The target is a PH domain-containing protein from Ascaridoidea, possibly a single domain of it.

Target sequence: MLFAVMSMEGPLSKWTNVVHGWQYRWFVLSNEALCYYTSRDKMLKRQQRGCIRLRGAVIGIDAENTSLFTLTVDGKTFHMQGRDEKERDSWVRALEAVIHQCSGYYRPPAQSSAVNNLNAKIVEADKQLQNMISEVCRFTSPFQISTFLIVTYSLTNKESLSLD

Starting minibinder sequence: MKATMLMILTNSDGRTASSELDFEVESADEFVEASLLFLDSAQQGLDAGPYPSLDIDLEKKVITATAISEYEDEDGNDRQLILDVVITRD

Predicted complex (target, then binder):
Amino acid sequence: MLFAVMSMEGPLSKWTNVVHGWQYRWFVLSNEALCYYTSRDKMLKRQQRGCIRLRGAVIGIDAENTSLFTLTVDGKTFHMQGRDEKERDSWVRALEAVIHQCSGYYRPPAQSSAVNNLNAKIVEADKQLQNMISEVCRFTSPFQISTFLIVTYSLTNKESLSLD
Amino acid sequence: MKATMLMILTNSDGRTASSELDFEVESADEFVEASLLFLDSAQQGLDAGPYPSLDIDLEKKVITATAISEYEDEDGNDRQLILDVVITRD
Repeated sequence: MLFAVMSMEGPLSKWTNVVHGWQYRWFVLSNEALCYYTSRDKMLKRQQRGCIRLRGAVIGIDAENTSLFTLTVDGKTFHMQGRDEKERDSWVRALEAVIHQCSGYYRPPAQSSAVNNLNAKIVEADKQLQNMISEVCRFTSPFQISTFLIVTYSLTNKESLSLD
Repeated sequence: MKATMLMILTNSDGRTASSELDFEVESADEFVEASLLFLDSAQQGLDAGPYPSLDIDLEKKVITATAISEYEDEDGNDRQLILDVVITRD
């Protein structure tokens, strides 16, 4: 009996931080994780840059910026961008299949308050880290960071402000 | 049980910043698991490679790690960001 393993790989732009901004990474989708490398050559040399656990992950899509999607897992939201809507949708479909497979058939009810409290602390820690990065890298105005941060916030908050 | 994460970020130009964050865990195993989640989040947020230094000392109830990230500033100078993380529990 042949069991097909969902796999997909290729470049996506990934948000990093206010100093490094959007960076292209070579992503490799496996049965349980979305791992990334700084280039395809680094992937061939098995020099992994990072990895995103997919069990329990939630995908976010923005109706206004059709090339963007997010993955939220373990209190962290990762922002990725394809070259166009077709590439974004291809990744989202593959990720949905893997998340469904590795998260099980039934989804549990809302997370417990202990898990929610830890996730809130992880968000707070990331906010602290981003403030520290801005401080030691001499960023003096958050409005100079980029319009991509405003778009990112619109994916997680339907009350986004129009820049027009 | 109560835990504290101390983060210290040092730029190669000498500037530093630090922060503390308290969190709660119910066991020694949960302390390690939560600490690893915080460390993973910090690695991603700093855009660093894998931690070159990570130590878990269960007898001293301390987890320490160092992450390194490199960037080019607006003047074209190569800079290094070093993040030191110390996580302790009672």

All structures and effects reported here were predicted by modelling and, although plausible, have not been checked by measurement.

Round 1 introduced A17L into strand 2 of the starting binder, which served as the template. Ala17 had rested against the target's Met132 and Glu135. The mutation was computed to be neutral. Leucine additionally reached target Val136, but binder Arg15 lost its hydrogen bond to that residue's backbone, perhaps offsetting the gain. The template was retained.

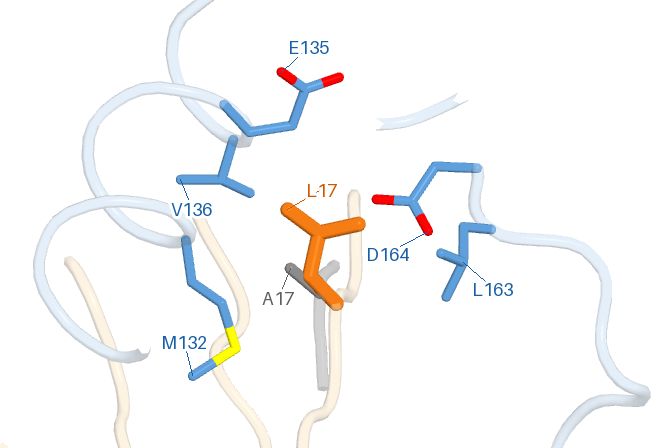
A17L beside target Met132, Glu135 and Val136, with the old binder superposed on the new pose (old side chain gray, new orange, target residues blue). The close-ups each come from a single predicted structure, whose polar contacts are dashed; the text counts only contacts that most of the models share.

Round 2 combined N11L/R15M/L21N in strands 1 and 2. Asn11 and Arg15 had both hydrogen-bonded to the backbone of target Val136, while Leu21 lay along target Lys121, Glu124, Ala125 and Gln128. The set was predicted to diminish binding severely and was discarded. No reliable pose emerged. Lost hydrogen bonds and a lost hydrophobic side chain could each have contributed.

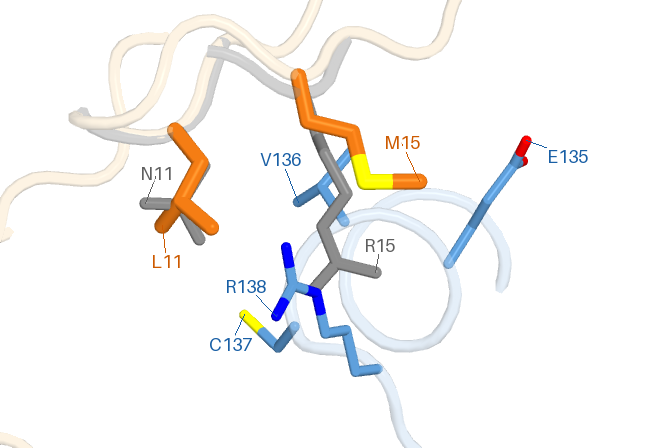
R15M and N11L, superposed on the earlier pose, near target Val136, Cys137 and Arg138.

In round 3, L46Q/D47G/S69N altered helix 1, the following loop and strand 4. Leu46 had touched target Ile133, Asp47 had formed salt bridges with target Arg25 and Arg49, and Ser69 had hydrogen-bonded to target His20. The modelled interface deteriorated sharply, and the template stood. The variant could not be placed with confidence. Removing a carboxylate from between arginines was a plausible cause, though not an isolated one.

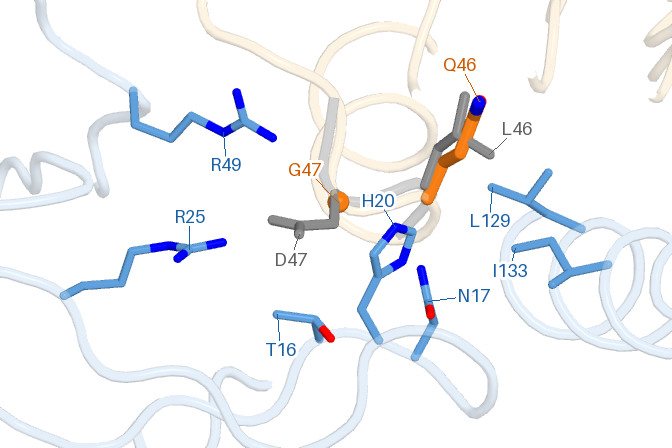
D47G and L46Q, superposed on the earlier pose, with target His20, Arg25, Arg49 and Ile133.

Round 4 tested I8V/G45D/D47N. Ile8 in strand 1 had only grazed target Met132, the backbone of Gly45 in helix 1 had hydrogen-bonded to target Asn17 and Gln130, and Asp47 had paired with the arginines. The combination was computed to be unfavorable and was dropped. Val8 remained peripheral, Asn47 made no persistent contact, and Asp45 bonded to Gln130 but sat near the target's Asp126. Both charge repulsion and missing salt bridges probably counted against it.

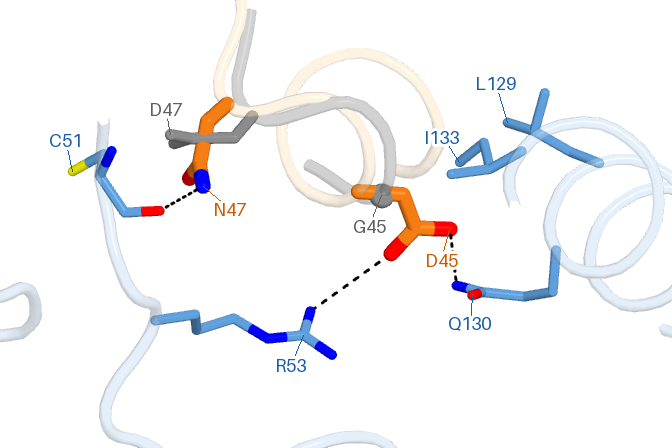
G45D and D47N near target Cys51, Arg53 and Gln130, with the old binder superposed on the new pose.

Round 5 made S19I in strand 2, where serine had hydrogen-bonded to target Gln128. This was predicted to stabilize the complex, and the variant became the template. Ile19 lay against both Gln128 and Met132 of the target helix. Covering this surface with a branched nonpolar side chain apparently outweighed the loss of hydrogen bonds to Gln128 from both the serine and the backbone of binder Glu20.

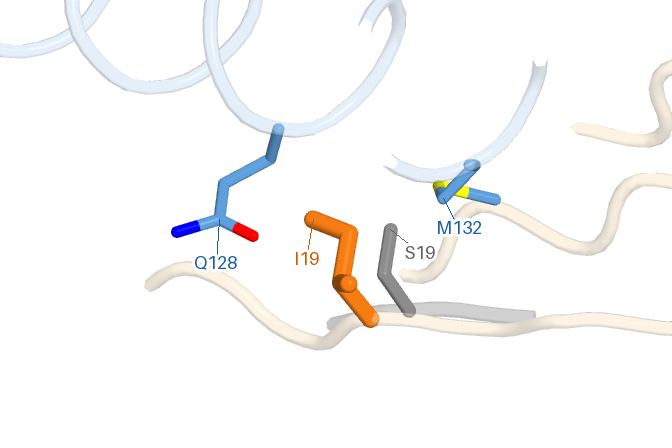
S19I with target Gln128 and Met132.

Round 6 brought together S41I/D47N/L83W. Ser41 in helix 1 had contacted target Lys76, Asp47 had engaged target His20, Arg25 and Arg49, and Leu83 in strand 5 had touched target Leu129. The mutations were predicted to destabilize the complex greatly and were not kept. No dependable pose was obtained. Neutralizing Asp47 was again suspect, although either bulkier side chain might also have crowded the interface.

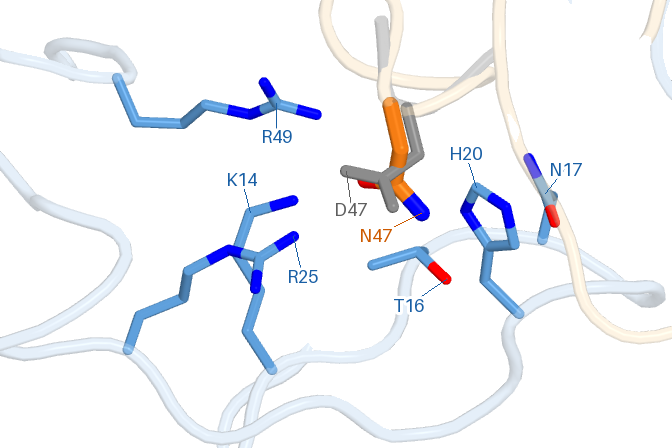
D47N, superposed on the earlier pose, among target Thr16, His20, Arg25 and Arg49.

Round 7 examined L9V/G45S/G49D. Leu9 in strand 1 had touched target Met132, Ile133 and Val136, Gly45 had bonded through its backbone, and the loop residue Gly49 had only brushed target Arg49. Together they were predicted to boost binding, and all entered the template. Val9 retained only Met132. Ser45 added hydrogen bonds to target Lys76 and Asp126, and binder Asp49 formed a salt bridge with target Arg49. These polar gains probably drove the result, but this round could not apportion the credit.

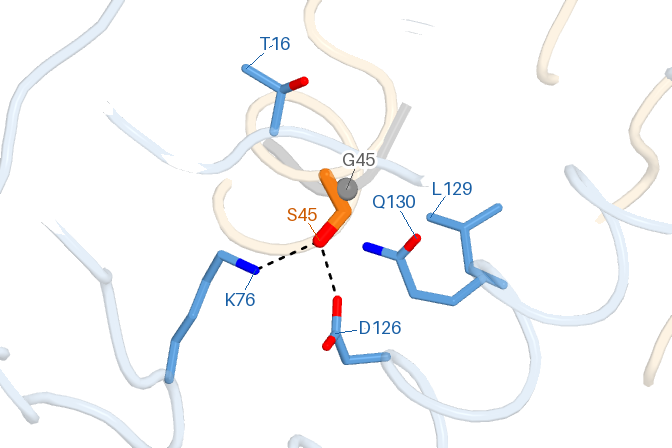
G45S with target Lys76, Asp126 and Gln130.

In round 8, D49N replaced the loop aspartate that had paired with target Arg49. The substitution was computed to be strongly unfavorable, so aspartate stayed. Asn49 still hydrogen-bonded to the arginine, while binder Asp47 lost its bond to target His20. Because the amide is nearly the same size as the carboxylate, the result suggested that the negative charge itself mattered.

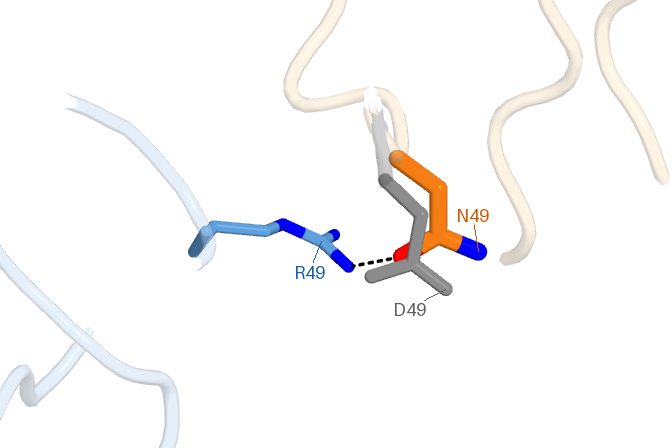
D49N next to target Arg49.

Round 9 applied E70S to strand 4, where Glu70 had hydrogen-bonded to target His20 through its backbone. Predicted binding was essentially unchanged, as was the template. Ser70 made the same bond, which presumably depended little on the side chain.

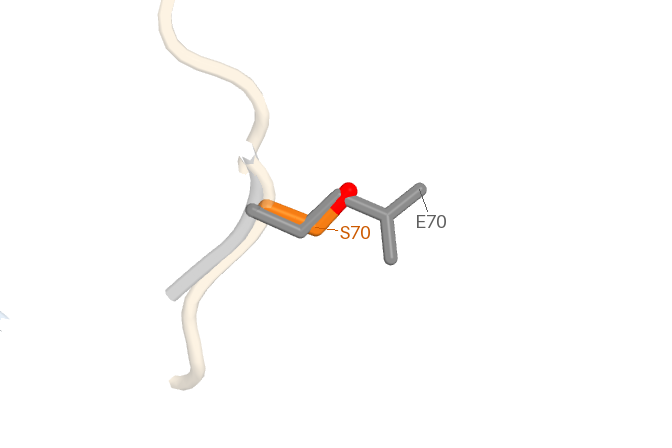
E70S, with no target residue close enough to be drawn.

Round 10 combined A17K/A34G/F38Q. Ala17 had touched target Met132. In helix 1, Ala34 had contacted target Leu118, and Phe38 had covered target Leu118, Lys121, Ile122 and Ala125. The modelled interface neither improved nor deteriorated appreciably, and the set was not adopted. Lys17 gained a salt bridge with target Glu135, Gly34 scarcely reached Leu118, and Gln38 kept only Ile122. The salt bridge, together with new contacts from binder Phe23 to Leu118 and Lys121, may have compensated for the smaller side chains.

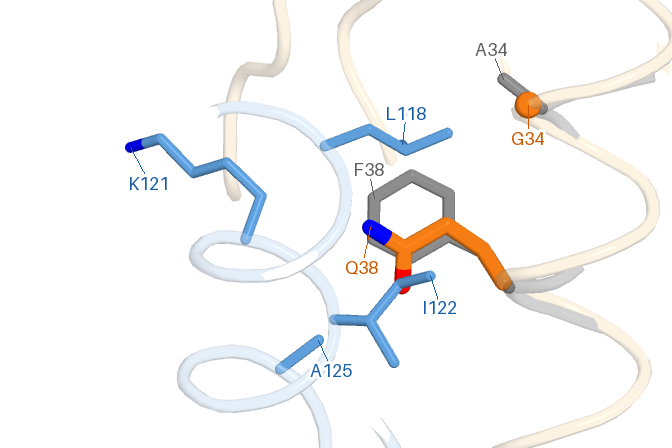
F38Q and A34G facing target Leu118, Lys121, Ile122 and Ala125.

Round 11 changed the same phenylalanine alone, with F38L. The computed effect was negligible, and Phe38 remained. Leucine gave up target Lys121 and Ala125 but still met Leu118 and Ile122, suggesting that this hydrophobic patch did not require an aromatic ring.

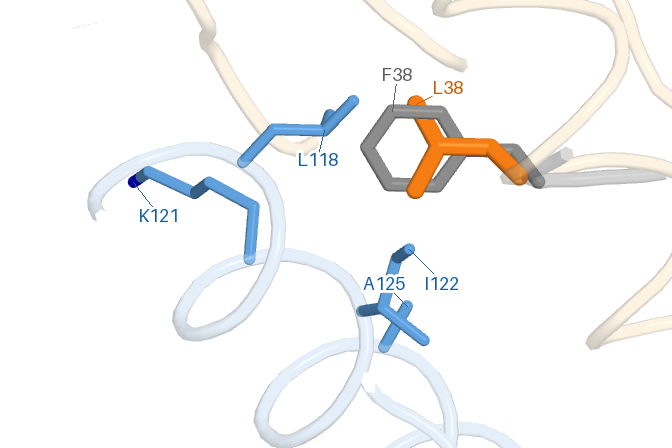
F38L with target Leu118, Lys121, Ile122 and Ala125.

Round 12 introduced P50L at a loop proline that had rested on target Arg49. It was predicted to diminish binding and was set aside. Leu50 made only glancing contact with target Gln48 and Arg49, and binder Asp47 lost its hydrogen bond to target His20. Proline's rigid ring may have helped to position the acidic loop.

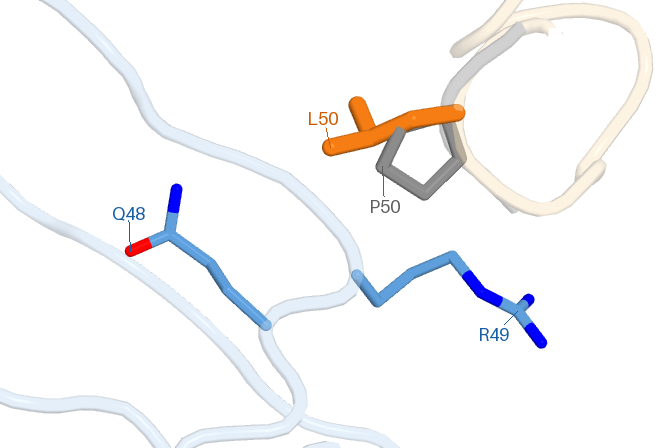
P50L beside target Gln48 and Arg49.

In round 13, Y71F removed the hydroxyl from a strand 4 tyrosine lying against target Val19 and Cys137. The modelled interface improved, and Phe71 joined the template. The ring kept the same partners, and binder Glu74 newly touched target Phe139. A fully nonpolar ring may have suited these neighbors better, although the contacts offered little explanation.

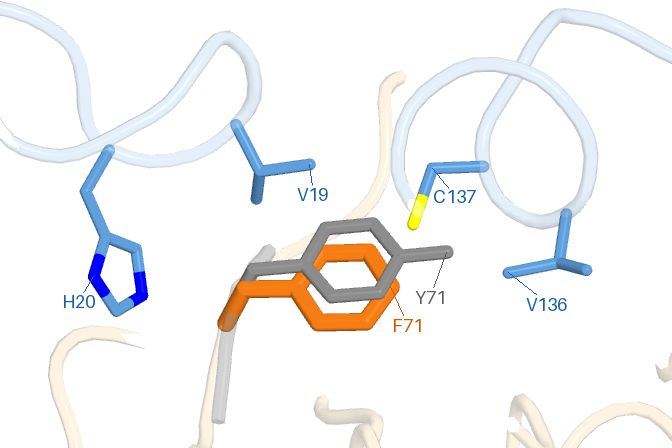
Y71F among target Val19, His20, Val136 and Cys137.

Round 14 used E74D to shorten the binder loop glutamate that contacted target Phe139. This was computed to make no real difference, and glutamate was retained. Aspartate preserved the contact, so the extra methylene seemed unimportant.

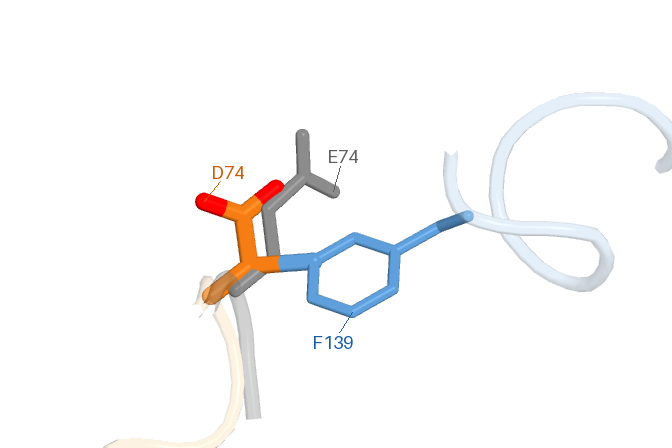
E74D near target Phe139.

Round 15 tested D13L/L46Y/P50A. Asp13, in a loop, had lightly touched target Val136, Leu46 had contacted target Ile133, and Pro50 had leaned on target Arg49. The set was predicted to destabilize the complex substantially and was rejected. The binder shifted on the target. Leu13 only skimmed target Thr140, Tyr46 kept its backbone bond to target Asn17 but lost Ile133, and Ala50 had no lasting contact. The larger tyrosine and the missing proline were both possible causes.

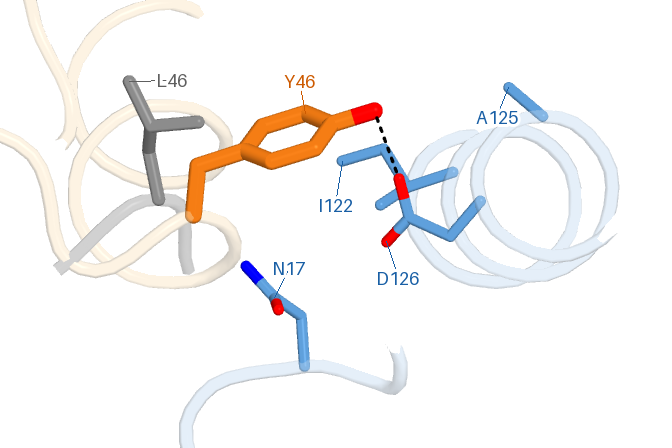
L46Y near target Asn17, Ile122, Ala125 and Asp126, with the old binder superposed on the new pose.

Round 16 joined A17L/Q44M/S45F. Ala17 had touched target Met132. In helix 1, Gln44 had hydrogen-bonded to target Tyr36 and the Cys51 backbone, and Ser45 to target Lys76, Asp126 and Gln130. These mutations were computed to be highly unfavorable and were not carried forward. The pose was too uncertain to assign contacts. Since A17L alone had been neutral in an earlier template, placing nonpolar side chains in the helix's hydrogen-bond network was the likelier cause.

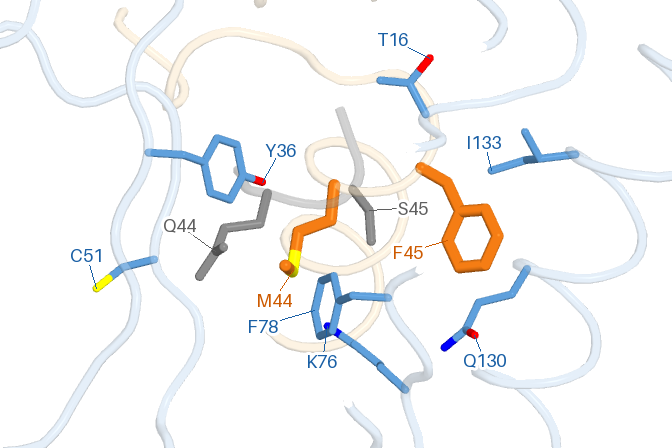
S45F and Q44M with target Tyr36, Cys51, Lys76, Phe78 and Gln130.

Round 17 made L37K in helix 1, where leucine had touched the target's Asp74 and Ile122. Binding was predicted to stay about level, and the template was kept. Lys37 retained Ile122 and formed a salt bridge with target Asp74, a gain possibly cancelled by the cost of desolvating the charges.

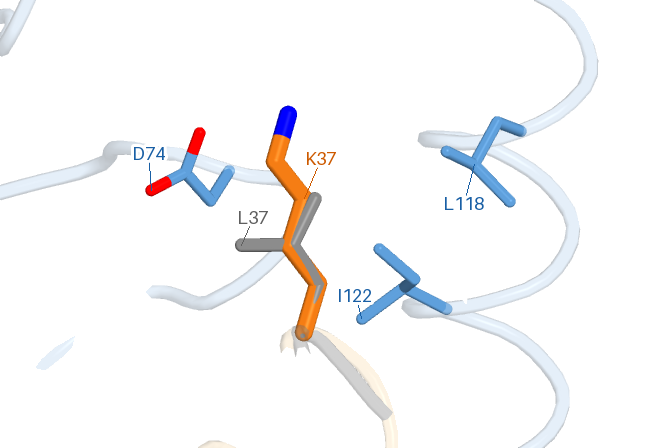
L37K with target Asp74, Leu118 and Ile122.

The best design was the round 13 template, carrying L9V/S19I/G45S/G49D/Y71F. Its interface was modelled with confidence, and it was predicted to bind far better than the starting design.

Final sequence: MKATMLMIVTNSDGRTASIELDFEVESADEFVEASLLFLDSAQQSLDADPYPSLDIDLEKKVITATAISEFEDEDGNDRQLILDVVITRD

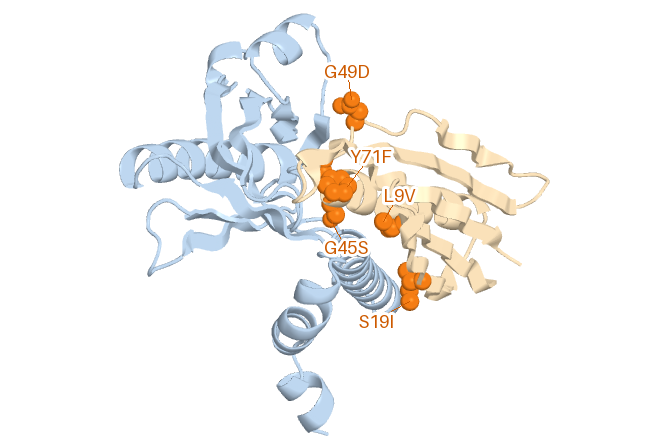
The final complex, with the target pale blue, the binder pale orange and side chains differing from the start as orange spheres.

Overall, the predictions favored an acidic binder loop facing the target's Arg25 and Arg49, with aspartate at position 49 and proline at 50. Asp47 also appeared important, though it was never mutated alone. In helix 1, they favored Gln44 and a small, neutral, polar Ser45 for hydrogen bonding, with Leu46 against target Ile133. Nonpolar side chains were preferred at position 19, over target Gln128 and Met132, and at 71, beside target Val19 and Cys137. Asn11 and Arg15, bonded to the target's Val136 backbone, and Leu21 on the target helix seemed worth preserving, on evidence from a joint mutation only. Binder positions 17, 37, 38, 70 and 74 tolerated the substitutions tried. The models argued against neutralizing the loop aspartates or replacing Pro50 and, less directly, against acidic or bulky residues at position 45 and a large aromatic at 46.